Minibinder design against two-component response regulator ORR9-like

The target is two-component response regulator ORR9-like from Mesangiospermae, possibly a single domain of it.

Target sequence: MAMGRVSLEKKFHVLAIDDSTIDRKLIERLLKISSYQVTIMDSGVKALEFLGLLDDDNGSIESTFTSTTQNHQEKVDLIITDYSMPGITGFDLLKKIKESESLKNIPVVIMSSENVQSRINSCLESGAEEFLLKPVQQSDVNKLRPHLLRGMPESNSFGY

Starting binder sequence: MDEIERALYREYDSQFANIVKVFEDDDDEDTAYIIKQFRRFLKKRLRRRLREHRRERRRRRRQ

Predicted complex (target, then binder):
Amino acid sequence: MAMGRVSLEKKFHVLAIDDSTIDRKLIERLLKISSYQVTIMDSGVKALEFLGLLDDDNGSIESTFTSTTQNHQEKVDLIITDYSMPGITGFDLLKKIKESESLKNIPVVIMSSENVQSRINSCLESGAEEFLLKPVQQSDVNKLRPHLLRGMPESNSFGY
Amino acid sequence: MDEIERALYREYDSQFANIVKVFEDDDDEDTAYIIKQFRRFLKKRLRRRLREHRRERRRRRRQ
């Protein structure tokens, strides 16, 4: 019978946030090698803006933010963020994402240079799917795929 | 050298080898700089962990 067409498979889109230049380049490379579409940010504030979660205690600037964020970006399938960032931390970002009705189902993964057990516990209890020790390795990136596949709910792909 | 020190060296070697492999096919001019910075970082972490282990080993011997 006919050979399948594999070129139709959609790439998953990963948003990665890290304020460290070399760590950011490593995660970007790992994700690209793994055939993800990658969007890279160097701060938590930029990530919130990109996700449409940046809120200024409301106000007169709604029209600008609305036109910028909601209609313009491709859907994000997974978010991976550094824990320790100035301003908005990865933990702050995690909580904002999980408080959002539209975004709370996006899997979130935390990266950290430190293996602090209380931070690991707090992240997992707040809804993070994984907590990874830097430098991130290919085996860590391989852990992302099950979370991405679980997010494809509409069919049991083969039904049978 | 004791088993903990041996394990720390093995961890360093493995982490650095993985970094090199990730960038091996990347022709970007920044790649060499990135690999060098990770080597520096991993060596610094290794030296710190060796010092901490040796300090702890000395403390235990005083008992």

All structures and effects on binding described here are computational predictions, not measurements.

1. N18->H/I19->W is computed to be strongly unfavorable, so the starting design remains the parent, the design on which the next round builds. In the binder's first helix, N18 hydrogen-bonds to target Q137, and I19 lies against target L26 and P135. The variant has no reliable pose. Tryptophan may be too bulky here, though the histidine could also be responsible.

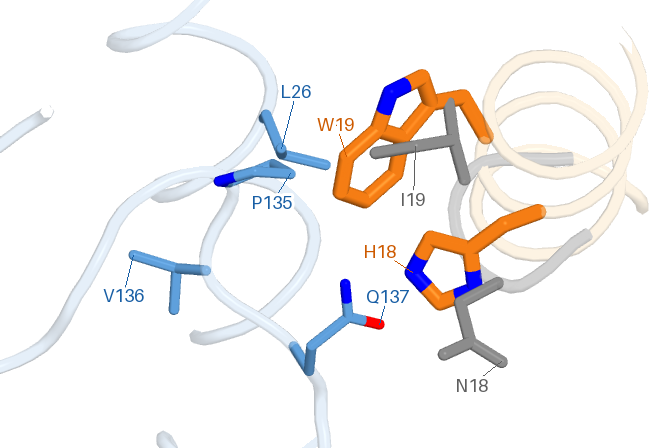
Binder mutations N18->H/I19->W near target L26, P135 and Q137, with old side chains in gray, new ones in orange and target residues in blue. These views use one predicted model apiece and draw its polar contacts as dashes; the text counts only contacts that most of the models share.

2. I19->M/D30->Y comes out far behind in the prediction, with no dependable placement on the target. Binder D30, in the loop between the helices, only grazes target K25 in the parent. Methionine keeps position 19 hydrophobic but lacks isoleucine's branched shape, which may matter against target L26 and P135.

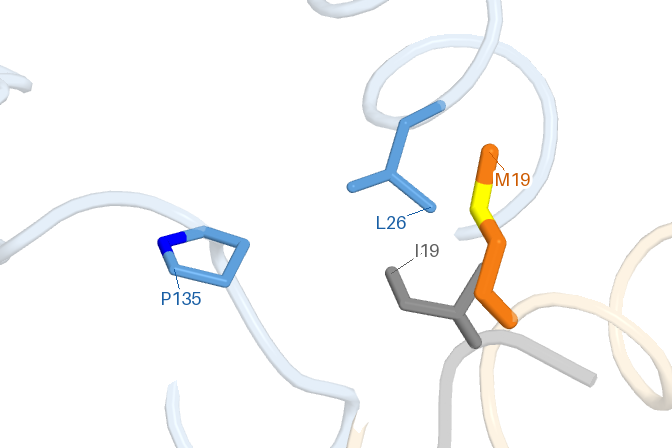
Binder I19->M beside target L26 and P135.

3. F23->S/F38->V is computed to be highly unfavorable. Binder F23, in the first helix, rests on target L26 and R29, while F38, in the second, covers target I22, L26 and P135. Shrinking both probably strips too much nonpolar surface from around target L26, and no convincing complex is predicted.

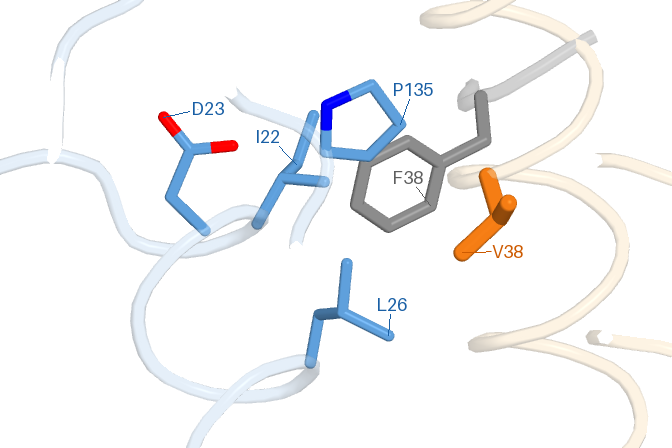
Binder F38->V with target I22, D23, L26 and P135.

4. With V22->F/F23->L, the design falls far behind in the prediction and its pose becomes uncertain. Binder V22 sits against target L26, R29 and L30, with a backbone hydrogen bond to R29. A ring at position 22 may crowd this close approach, and leucine may be a poor substitute for the flat face of binder F23.

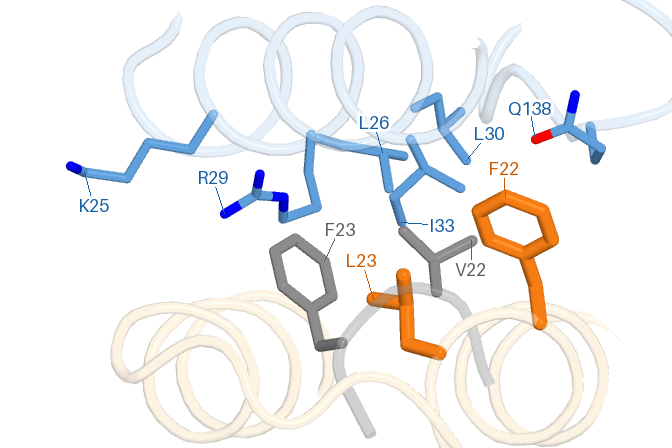
Binder V22->F/F23->L near target K25, L26, R29 and L30.

5. V22->T/D26->S comes out ahead in the prediction and becomes the parent. Threonine is about the size of valine and keeps the contacts with target L26, R29 and L30, including the backbone hydrogen bond. In the binder's loop, D26 gives up its salt bridge to target R29, and serine simply lies against that arginine. The salt bridge is evidently dispensable, but the contacts do not explain the gain or show which mutation supplies it.

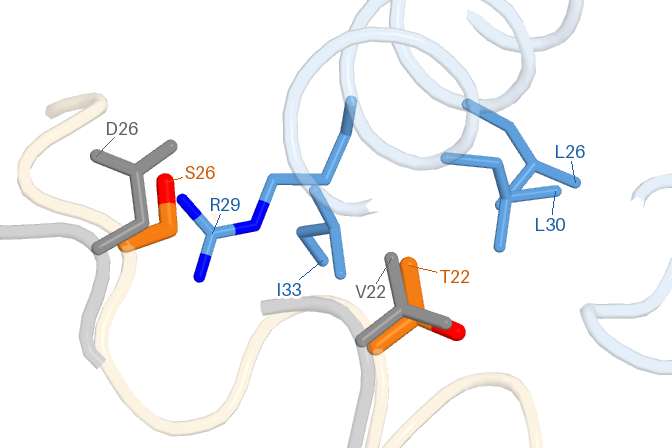
Binder V22->T/D26->S with target L26, R29, L30 and I33.

6. Q15->L/R61->G is computed to be neutral and is not kept. In the binder's first helix, leucine settles against target Q137, which Q15 only brushed, while position 61 has no lasting target contact in either form. Binder I19 and F41 both lose contact with target P135, perhaps offsetting the new packing.

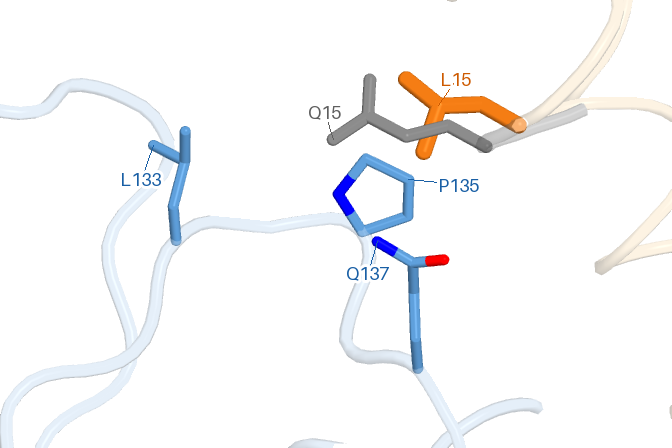
Binder Q15->L near target L133, P135 and Q137.

7. T22->W/R45->A is computed to be very unfavorable, and the binder finds no trustworthy pose. Tryptophan, like phenylalanine earlier, may not fit where binder T22 meets target L26, R29 and L30. In the second helix, binder R45 lies on target L133 and hydrogen-bonds to the backbone of K134, which an alanine side chain cannot do. Either change could account for the loss.

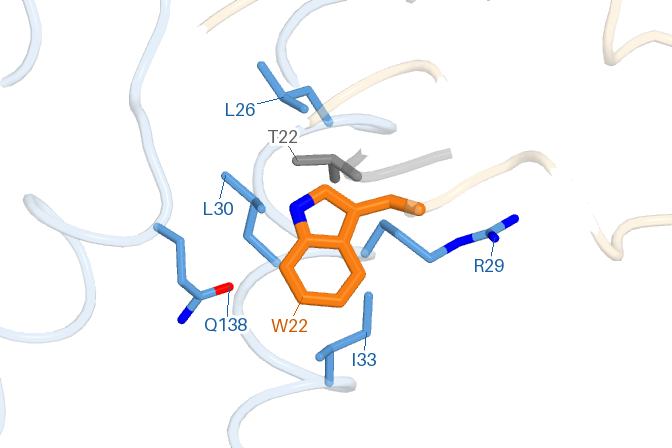
Binder T22->W with target L26, R29, L30 and I33.

8. I19->Y/S26->R lands far behind in the prediction, and the binder adopts a different pose. Binder Y19 meets target Q137 instead of L26 and P135, and binder R26 meets target I33 instead of R29. The larger ring may not fit the isoleucine's site, and an arginine at 26 may be repelled by target R29.

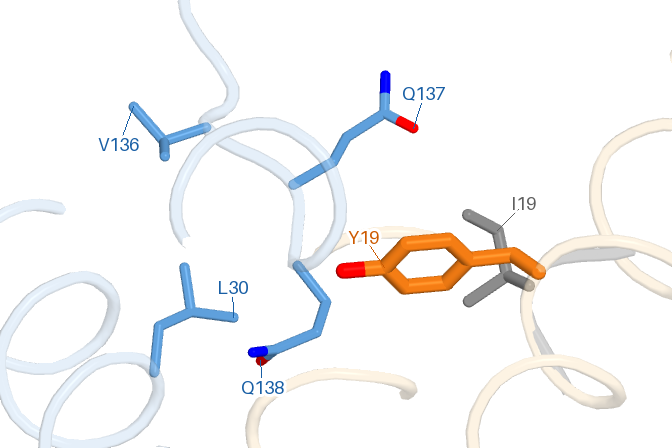
Binder I19->Y near target L30, V136, Q137 and Q138, with the old binder laid onto the new pose.

9. Y33->F/L42->R, both in the second helix, is computed to be strongly unfavorable. Binder position 33 makes only glancing contact with target I22, with or without its hydroxyl. Binder R42 still touches target P135 as the leucine did, but binder I19, F38 and F41 all lose that proline. A long, charged side chain plausibly disrupts the nonpolar cluster around it.

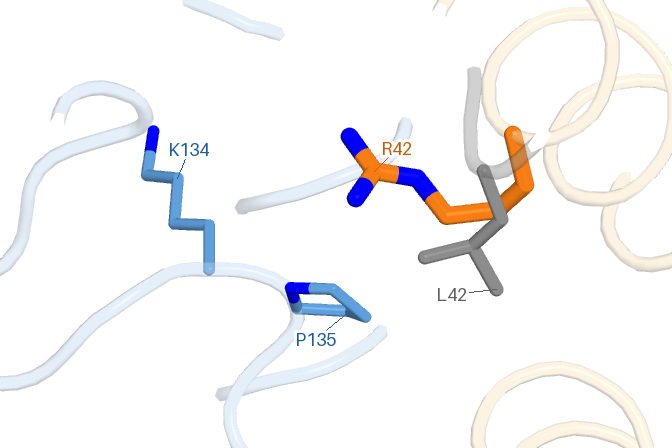
Binder L42->R beside target K134 and P135.

10. For F23->S/R45->L, the prediction puts the variant far behind, without a credible pose. Serine removes the binder's ring from target L26 and R29. Leucine at 45 could in principle still pack on target L133, but its side chain cannot hydrogen-bond to the backbone of target K134. The two losses cannot be weighed separately.

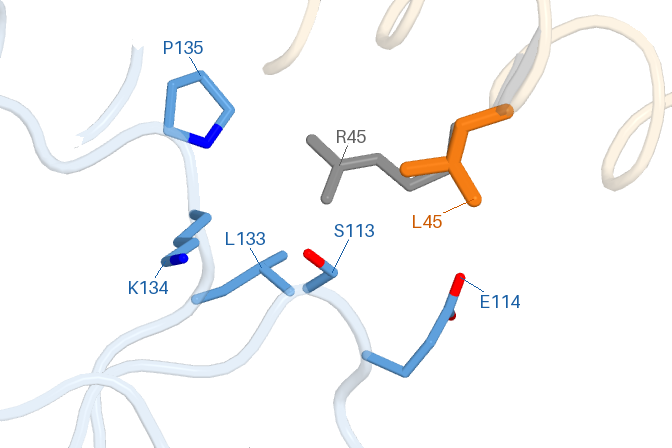
Binder R45->L near target S113, L133, K134 and P135, with the variant laid onto the earlier design's pose.

11. S26->T/F41->L comes out level in the prediction, leaving the parent in place. Threonine rests on target R29 as serine did. In the second helix, binder F41 touches target S113 and P135, whereas leucine makes no steady contact. Binder Q15 picks up target P135, and binder D28 loses its salt bridge to target K25. Neither the ring nor that salt bridge appears essential.

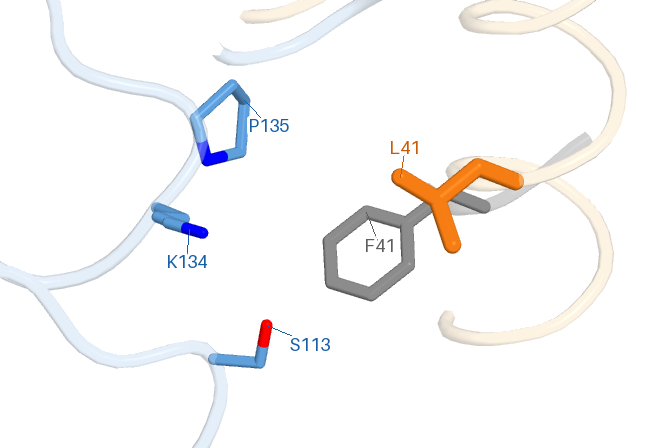
Binder F41->L with target S113, K134 and P135.

12. E11->R/L42->M is computed to be unfavorable. Binder position 11, in the first helix, has no persistent target contact with either charge. Methionine at 42 keeps the contact with target P135, and binder Q15 gains one with target Q137, so the contacts do not explain the decline. Leucine may fit the proline better, or the charge reversal may act indirectly.

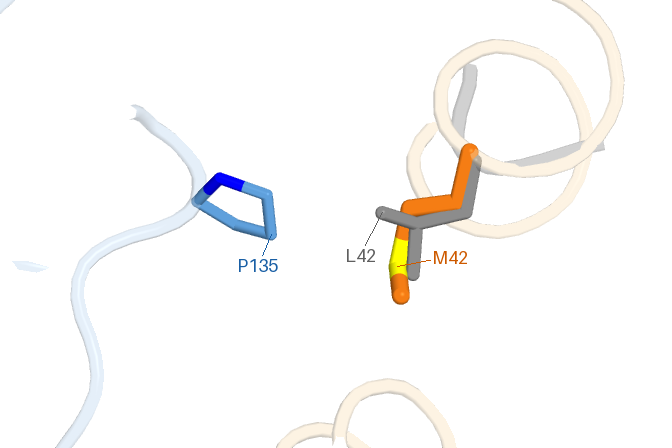
Binder L42->M beside target P135.

13. E24->K/F38->L is computed to be favorable, and the variant is the new parent. In the binder's loop, E24 had no steady target contact, but K24 forms a backbone hydrogen bond with target R29, which may reflect a shift in the loop rather than a need for lysine. Binder L38 keeps target I22 and L26 while releasing P135. Binder Q15 now packs against target Q137 and binder Y33 against target I22, while binder I19 and T22 leave target L26. The interface seems to resettle, and neither mutation can be credited alone.

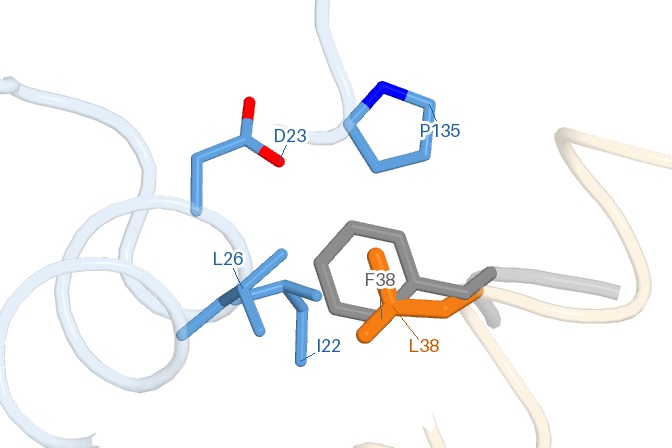
Binder F38->L with target I22, D23, L26 and P135.

14. N18->G/R40->K makes no real difference in the prediction and is not carried forward. Glycine gives up the hydrogen bond from binder N18 and scarcely reaches target Q137. Binder position 40, in the second helix, has no stable target contact before or after. The bond to target Q137 therefore seems to contribute little.

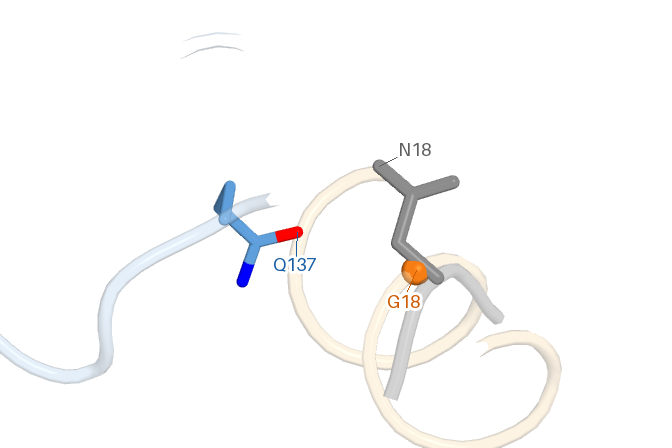
Binder N18->G beside target Q137.

15. I19->V/L38->Q comes out behind in the prediction. Binder V19 still meets target P135. Binder Q38 keeps target I22 and adds a hydrogen bond to target D23, but loses L26. Elsewhere, binder N18 packs against target Q137, T22 regains target L26 and D30 forms a salt bridge with target K25, while binder Q15 and F41 lose target Q137 and P135, respectively. The new polar bonds may not repay the nonpolar surface given up at 19 and 38.

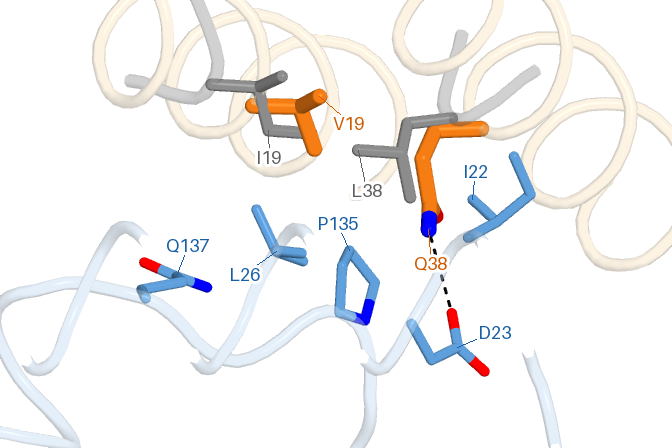
Binder I19->V/L38->Q with target I22, D23, L26, P135 and Q137.

16. I34->V/R55->A is computed to be neutral, so the parent stays. In the second helix, valine keeps the packing of binder I34 against target I22 and K25, suggesting that the extra carbon is not needed. Binder position 55, farther along that helix, does not steadily engage the target as either residue.

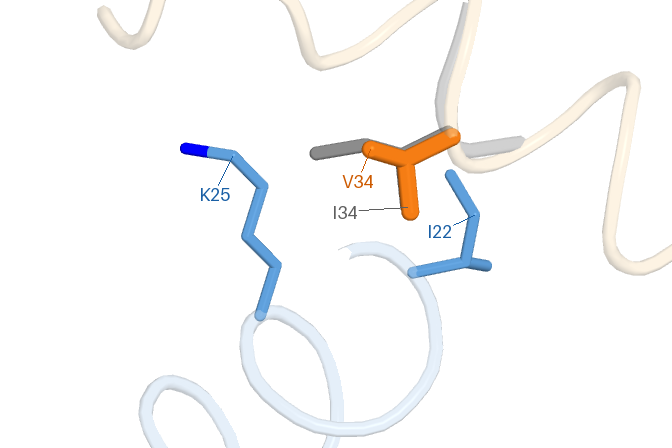
Binder I34->V against target I22 and K25.

17. N18->Y/I34->L ends up far behind in the prediction, with no reliable pose. Since glycine is tolerated at binder position 18, added bulk near target Q137 is a likelier problem than the lost hydrogen bond. Leucine at 34 also lacks the branching close to the backbone that isoleucine and valine share, which may matter against target I22 and K25.

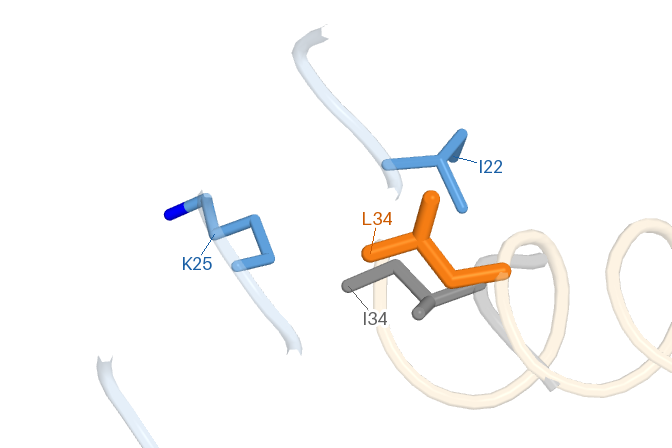
Binder I34->L near target I22 and K25, with the variant laid onto the earlier design's pose.

18. T22->H/R45->H is computed to be highly unfavorable, and the complex cannot be placed with confidence. Histidine again brings a ring to binder position 22, where threonine meets target R29 and L30. At 45, it is probably too short to replace an arginine that lies on target L133 and, in this parent, hydrogen-bonds to the backbones of target S113 and K134.

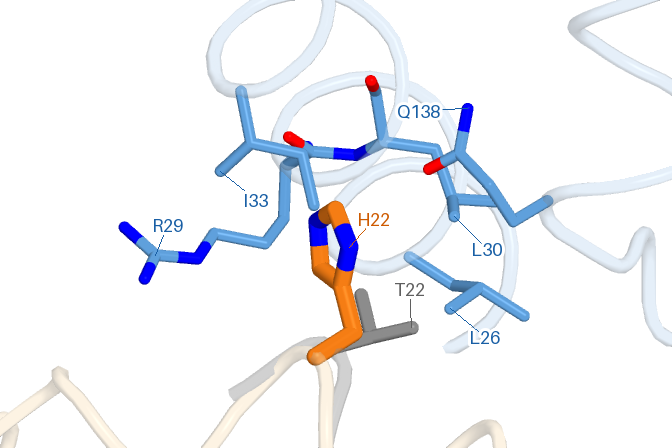
Binder T22->H near target L26, R29, L30 and I33, with the variant laid onto the earlier design's pose.

The best design overall comes from round 13 and carries V22->T/E24->K/D26->S/F38->L. It comes out ahead of the starting design in the prediction, with a confidently modelled interface.

Final binder sequence: MDEIERALYREYDSQFANIVKTFKDSDDEDTAYIIKQLRRFLKKRLRRRLREHRRERRRRRRQ

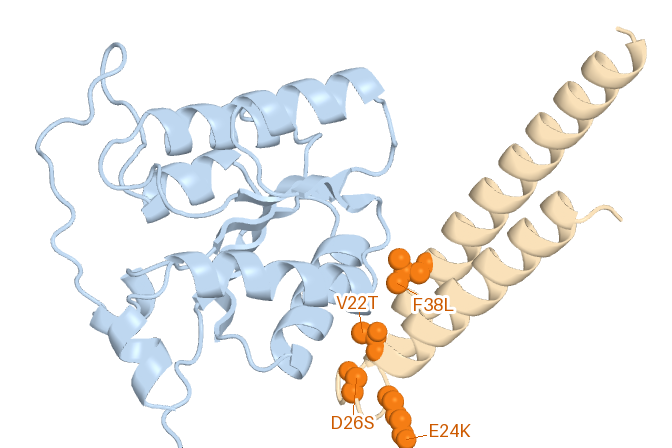
The final complex, with the target in pale blue, the binder in pale orange and side chains that differ from the start as orange spheres.

The predictions favor a binder that covers target I22, L26 and P135 with closely fitting hydrophobic side chains. Because mutations come in pairs, preferences at single positions are inferences. On the binder, the favored set is isoleucine at 19 and leucine at 42 against target P135, phenylalanine at 23 against target L26 and R29, leucine at 38 against target I22 and L26, and isoleucine or valine at 34 against target I22 and K25.

Around target R29, the predictions favor a compact residue such as threonine at binder position 22, serine or threonine at 26, and backbone hydrogen bonds from 22 and 24, without needing a salt bridge. They also favor keeping binder R45, which reaches the backbone of target S113 and K134. Binder positions 15 and 41 appear more forgiving, and 18 tolerates glycine.

The changes to avoid, going by the predictions, are rings at binder positions 18, 19 and 22, arginine at 26 or 42, leucine at 34, and valine or glutamine at 38. Every variant that replaces binder I19, F23, L42 or R45 comes out behind.